Single and paired changes in a nanobody designed against a staphylococcal class D beta-lactamase

The starting design is a 121-residue nanobody (VHH) modelled against one face of a class D beta-lactamase from Staphylococcus. Structures and binding changes alike are computed rather than measured, and reflect a model's assessment of each variant's interface.

Target sequence: VMYSMKKDKYYIYNEKESRKRYSPDSTYKIYLAMFGLDRHIISDKNSRMSWNHKHYPFDAWNKEQDLNTAMQNSVNWYFERISNQIPKNYTAAQLKQLNYGNENLGSYKSYWMEDSLKISNLEQVIVFKNMMEQNNHFSKKAKNQLSSSLLIKKNEKYELYGKTGTGIVNGKYNNGWFVGYVITNHDKYYFSTHLSDEKASGENAKLINEKILKEMGVLNGQ

Starting nanobody: EVQLVESGGGLVQPGGSLRLSCAASGRTSGIIVSGWFRQAPGKGRELVASILGDGGLTYYPDSVEGRFTISRDNAKRMVYLQMNSLRAEDTAVYYCAALVLLSGATPKTYWGQGTQVTVSS

In silico complex, binder last:
């Protein structure tokens, strides 16, 4: 799914599949970061969190984090610590206001990781675009910090922002996402690419999405 | 797996119009992006139009915007390029292209054989 800001129009590949809801996995970290900024759990001056010395299988997780490093390396403990400081009723209100998928928080424990919370590919684009572009209670400063944490690539032709998500069930890929936006000299595009087969990793979703942007000519700065 | 065949090229005078057609066959349901490229003698291949999915998001470089229009007929498995106000610099071989997702979510671009467009008085 792709949305053009200039044309104010959504463009869908595989219409029926784009409306089916799946776990957002690590793409929900976009919203945990925004909620953390909104509640002042993290701020522009201080987003650092100390590592609790629990050993994780990824070396990048086994140290102090800030919002940028945690988002770049998809550091689960950082966002779990944010979630643990957010009341369930606040999160429920935010998801309702955003129209975030099924809005189902279940037991309110890691609900975004192959659990109760589900969202469609189309909804990923609508919700993210509306959160970032509409006048709402999220501050411009919080939106700018969130965007900084999502930066993937910047050159003279474009700026690419996004977050991958990967769901693994029974040791196999089940759910792959790449959600984000690209700013060009002529437009801004919001996008989401979703995969649901046994090779459906977030990395594959990102590679496919970048190939689509390239073949559309978007990455040429237009 | 996907085969693309262009038609509609030819000789036209400056200011004239042509309509190129691209017939797709094979496993066309996997086509995500359709496009037209051109290659002038001694130059690289350049994008002149693209269309995303069934929603009709189109893209044109500045050199052809306002003169060229891409369209898609999914029922006929056809992609068209309407070229108006043709100029000598539009002279090239025009190629149809399709970006397809293969099994295992592998993207691949397929190309037609090309059709010659010549703009000359």

Numbering runs sequentially along each chain, without antibody conventions. The nanobody sits across a helix near the target's C-terminus and the neighboring strands and loops. From CDR1, I32 and V33 rest against the helix around target I212. From CDR2, S50, L52, L57 and Y59 gather around target M216 at the helix's end. From CDR3, L99, L101 and P107 lie along target I208, K211, I212 and E215, while A105 reaches target L195. Each variant is built on the current lead, initially this design, and compared with it.

1. G55N replaces a CDR2 glycine that grazes target Y11 and I12. The variant performs on a par with the current lead in silico and is not kept. The asparagine forms a hydrogen bond to the backbone of target Y10, which may be worth little where water can serve as the partner instead.

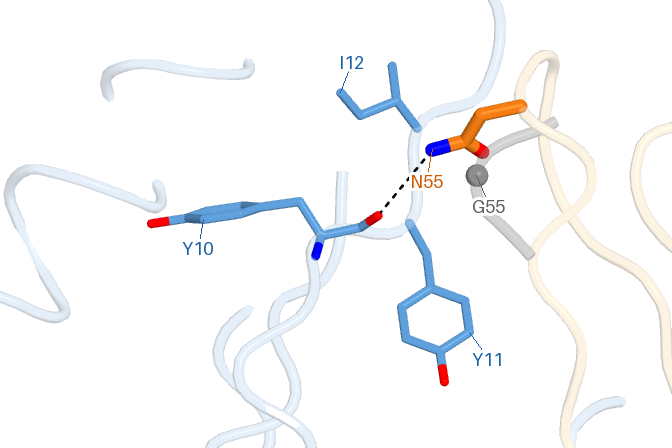
G55N beside target Y10, Y11 and I12, with the old side chain in gray, the new one in orange and target residues in blue. Dashes in these pictures mark polar contacts in a single prediction; some don't hold up in repeat predictions, and the text doesn't count them.

2. D54N removes the charge from a CDR2 aspartate in light contact with target I12. Predicted binding is essentially unchanged, and the lead stays. N54 hydrogen-bonds to the backbone of target I12, but neither that bond nor the loss of charge seems to matter much here.

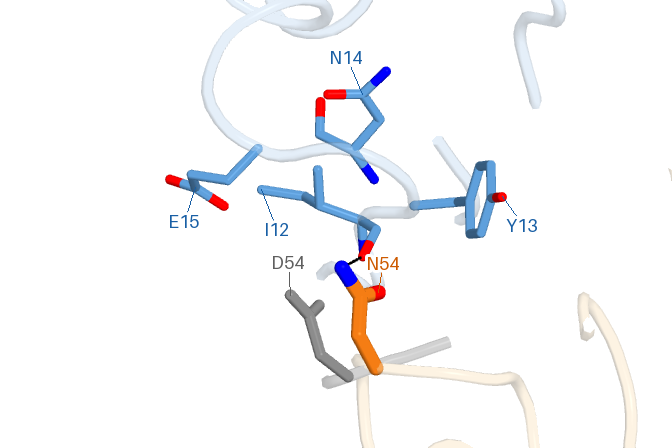
D54N with target I12, Y13, N14 and E15.

3. K108Q alters a CDR3 lysine that has no persistent contact with the target. In silico the variant ties with the current lead and is set aside. The glutamine is equally detached, so the position probably lies outside the working interface.

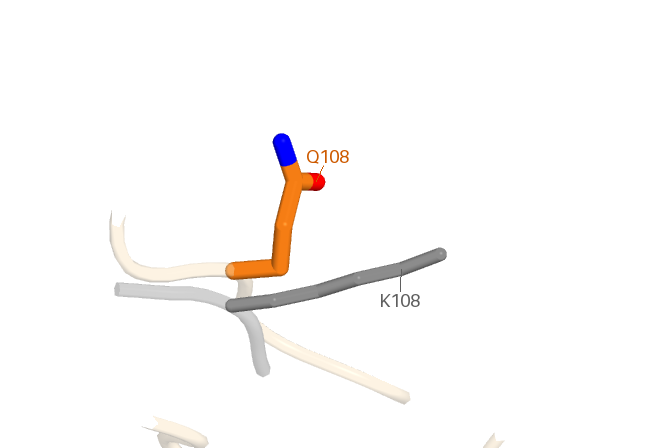
K108Q, with no target residue near enough to be drawn.

4. G55V puts a branched hydrophobic side chain on the CDR2 glycine that brushes target Y11 and I12. The result matches the current lead in silico, and the glycine stays. Valine only skims target Y11, presumably burying too little surface to help, although binder L57 gains contact with target Y189.

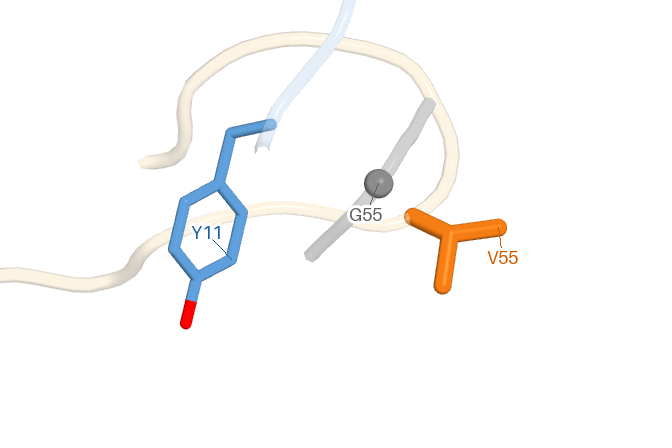
V55 of the G55V variant next to target Y11.

5. S29D changes a CDR1 serine whose backbone hydrogen-bonds to target Y13. The variant neither outperforms nor underperforms in silico, and is dropped. The bond gives way to a glancing contact with the same tyrosine, suggesting that it contributes little.

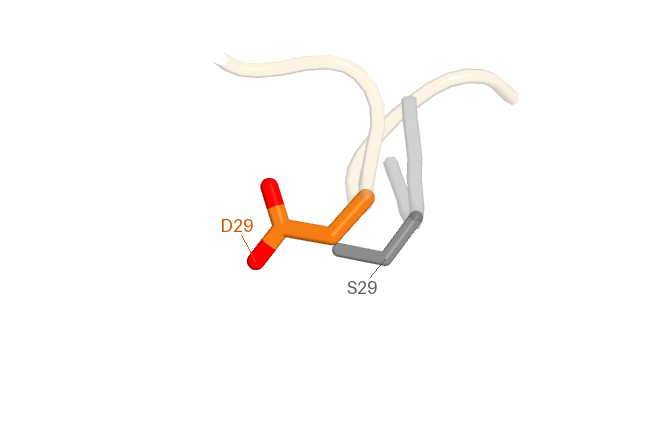
S29D, shown without target residues because none is close enough.

6. G104R introduces a long, positive side chain at a CDR3 glycine lying loosely against target D197 and K199. There is no clear difference in silico, so the lead is unchanged. The arginine lies against target E198 and K199 and forms a salt bridge with E198. On this loop, the cost of shedding water and immobilizing a flexible side chain may cancel the attraction.

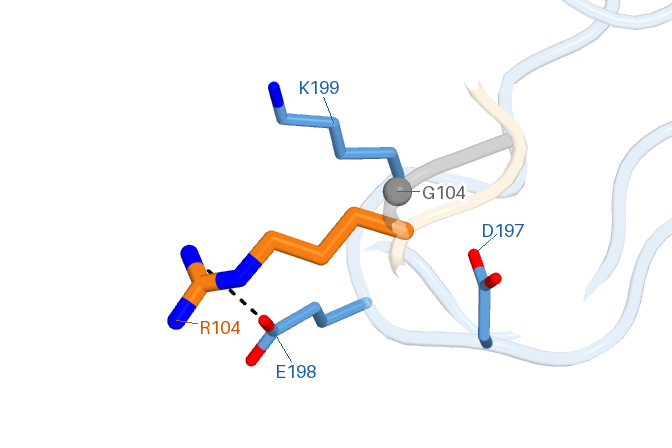
G104R by the target loop residues D197, E198 and K199.

7. P107A replaces a CDR3 proline that rests against target I208 and K211. This variant outperforms in silico and becomes the current lead. The backbone of A107 now hydrogen-bonds to target K211; binder A105 gains contact with target N204, while binder L101 leaves target I208. Removing the proline ring frees a backbone NH and relaxes the chain, which plausibly lets CDR3 settle more favorably along the helix.

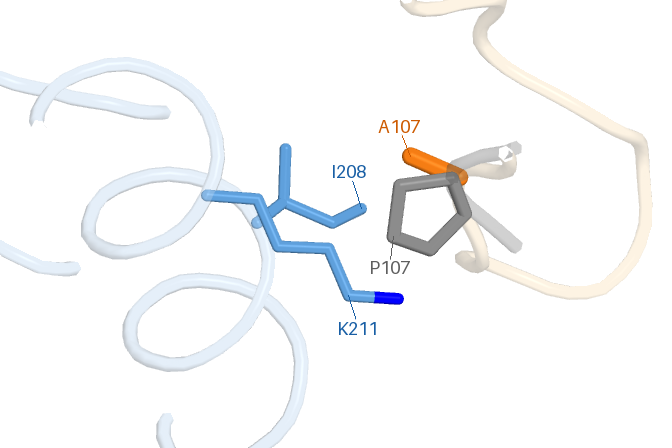
P107A against target I208 and K211.

8. G104V places a branched side chain at the CDR3 glycine that skims target D197 and K199. It underperforms in silico and is discarded. Valine presses against target D197, while binder A105 loses contact with target K199 and binder S29 loses its bond to target Y13. Since arginine is tolerated here in the starting design, the likely problem is branching close to the backbone, or a nonpolar group beside an aspartate, rather than size alone.

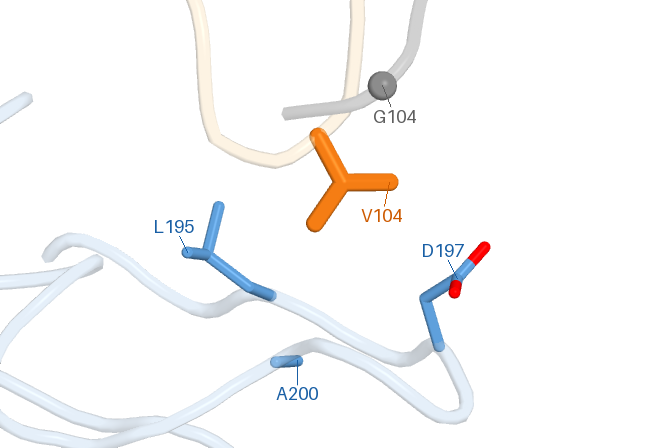
G104V near target L195, D197 and A200, with the old binder superimposed on the new pose.

9. I32F enlarges a CDR1 isoleucine nestled against target Y13 and I212. The variant underperforms by a wide margin in silico, and the isoleucine is retained. The complex can no longer be modelled with confidence, so new contacts cannot be assigned. A rigid aromatic ring may simply not fit the space that isoleucine fills.

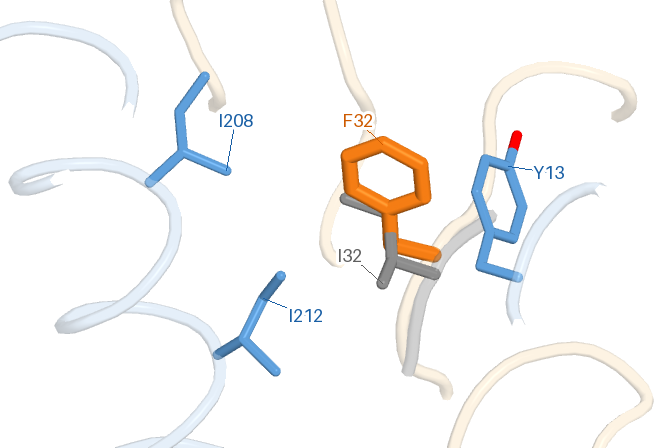
I32F with target Y13, I208 and I212.

10. S103R exchanges a CDR3 serine in marginal contact with target D197 for arginine. In silico it outperforms the current lead, and it is carried forward with P107A. The arginine also only grazes target D197, with no salt bridge, so the contacts do not explain the gain. Longer-range attraction to the acidic target residues D197 and E198 is one possibility.

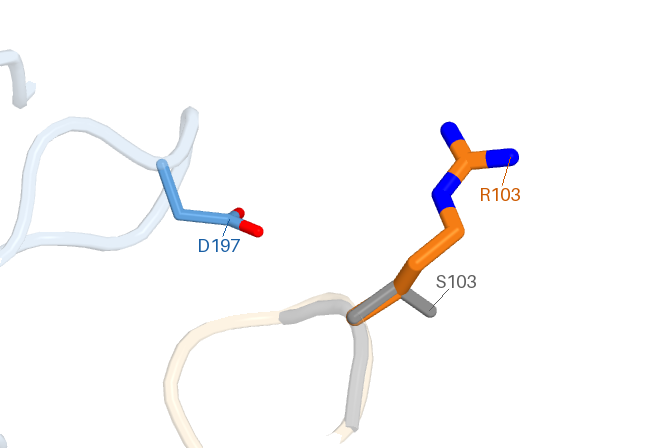
S103R in the vicinity of target D197.

11. Y59N shortens a CDR2 tyrosine that lies across target M216, G217, V218 and Q222. The variant outperforms in silico and takes over as lead. Asparagine trades that broad contact for a hydrogen bond to the backbone of target M216. Carbonyl groups at a helix's C-terminal end often lack partners, so a compact hydrogen-bond donor may suit this spot better than a large ring.

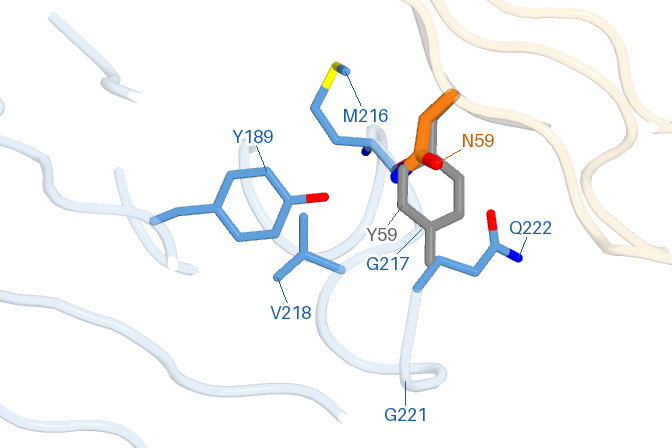
Y59N among target Y189, M216, G217, V218 and Q222.

12. T106Q lengthens a CDR3 threonine that makes slight contact with target I208. Modelled binding stays level with the current lead, and the change is not adopted. Glutamine engages target I208 just as lightly, consistent with a peripheral position.

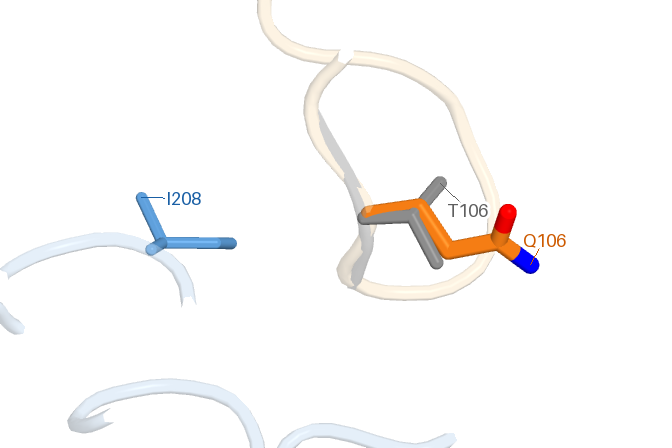
T106Q alongside target I208.

13. S50R replaces a CDR2 serine that sits against target M216 and hydrogen-bonds to its backbone. In silico the variant severely underperforms, and it is rejected. No reliable binding arrangement emerges. Arginine is probably too long for this close approach to the helix end, where serine supplies a hydrogen bond in very little space.

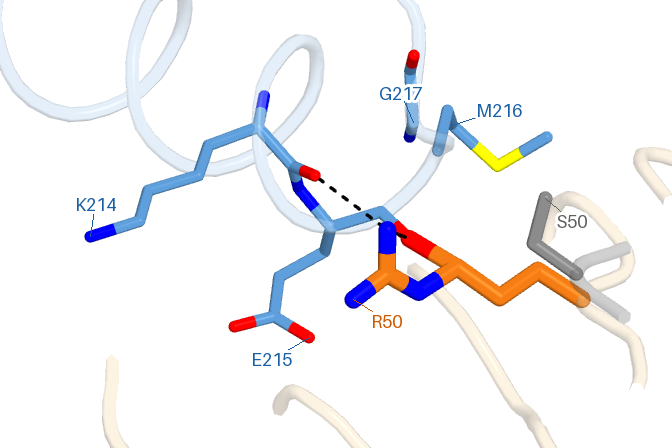
S50R at target K214, E215, M216 and G217.

14. A105G removes the methyl group from a CDR3 alanine tucked against target K199 and N204. The variant underperforms in silico, so alanine stays. Glycine makes only faint contact with target L195, D197, N204 and I208. The methyl likely fills a small hollow, and its removal may also loosen the loop.

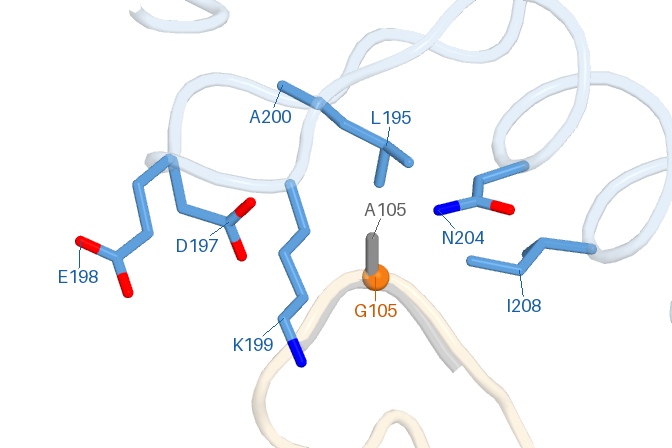
A105G surrounded by target L195, D197, K199, N204 and I208.

15. G55D/A105M changes both the CDR2 glycine that grazes target K9, Y11 and I12 and the CDR3 alanine that rests against target K199 and N204. Together they underperform heavily in silico, and neither is kept. D55 only brushes target K9 and Y10, while M105 contacts target L195, D197 and K199 but no longer sits against N204. Methionine may overfill the alanine's site, or aspartate may be poorly accommodated beside the target strand. Neither change is tested alone, so the loss cannot be apportioned.

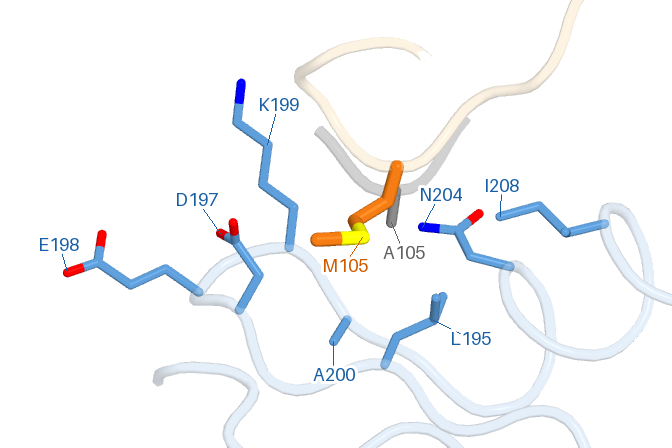
The A105M change of G55D/A105M, with target L195, D197, K199, N204 and I208.

16. D54N/G55P alters adjacent CDR2 residues: the aspartate, now joined to target I12 by a backbone-to-backbone hydrogen bond, and the glycine that skims target K9, Y11 and I12. The pair outperforms in silico and becomes the current lead. N54 preserves the backbone bond, and P55 lies against target Y11. Binder N59 gains a hydrogen bond to target Y189, binder L101 and A107 gain contact with target Y13 and I208 respectively, and binder V33 leaves target M216. Proline may stiffen the turn while presenting its ring to the tyrosine. D54N alone is neutral in the starting design, but G55P is never tested alone, so the gain belongs to the pair.

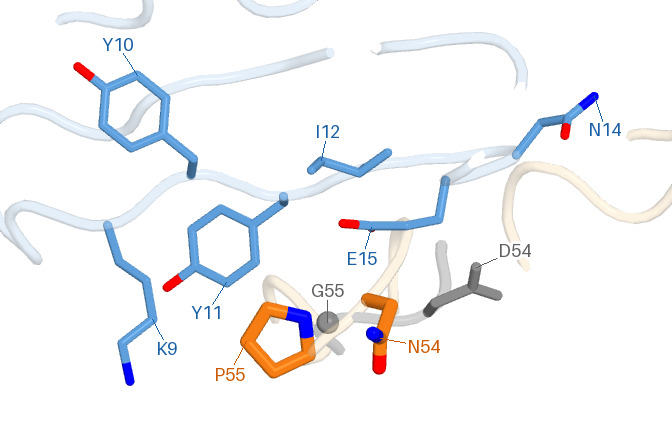
D54N/G55P beside target K9, Y10, Y11, I12, N14 and E15.

The best design overall carries D54N/G55P/Y59N/S103R/P107A. It far outperforms the starting design in silico, and its interface is predicted with confidence.

Final nanobody: EVQLVESGGGLVQPGGSLRLSCAASGRTSGIIVSGWFRQAPGKGRELVASILGNPGLTNYPDSVEGRFTISRDNAKRMVYLQMNSLRAEDTAVYYCAALVLLRGATAKTYWGQGTQVTVSS

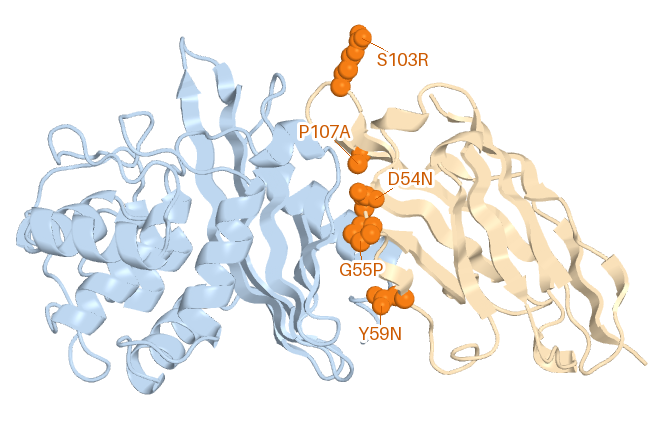
The final complex, with the target in pale blue, the binder in pale orange and side chains that differ from the start as orange spheres.

The predictions favor a binder that covers the target helix from I208 to M216 with closely fitting aliphatic side chains. Binder I32, V33 and L99 surround target I212, while binder L52 and L57 cover target M216; of these, only position 32 is varied, and it does not accept phenylalanine. At the helix end, small polar residues are preferred, with binder S50 and N59 both hydrogen-bonding to the backbone of target M216. Beside the target's N-terminal strand, the favored CDR2 turn combines N54 and P55, pairing with the backbone of target I12 and resting on target Y11.

In CDR3, the predictions favor alanine at 107 for a backbone bond to target K211, alanine at 105 against target K199 and N204, and, for less clear reasons, arginine at 103. They argue against bulk at binder positions 32 and 50, valine at 104, glycine at 105 and the G55D/A105M combination. The changes tried at 29, 106 and 108 make little difference, and an added hydrogen bond or salt bridge at the rim does not by itself improve predicted binding.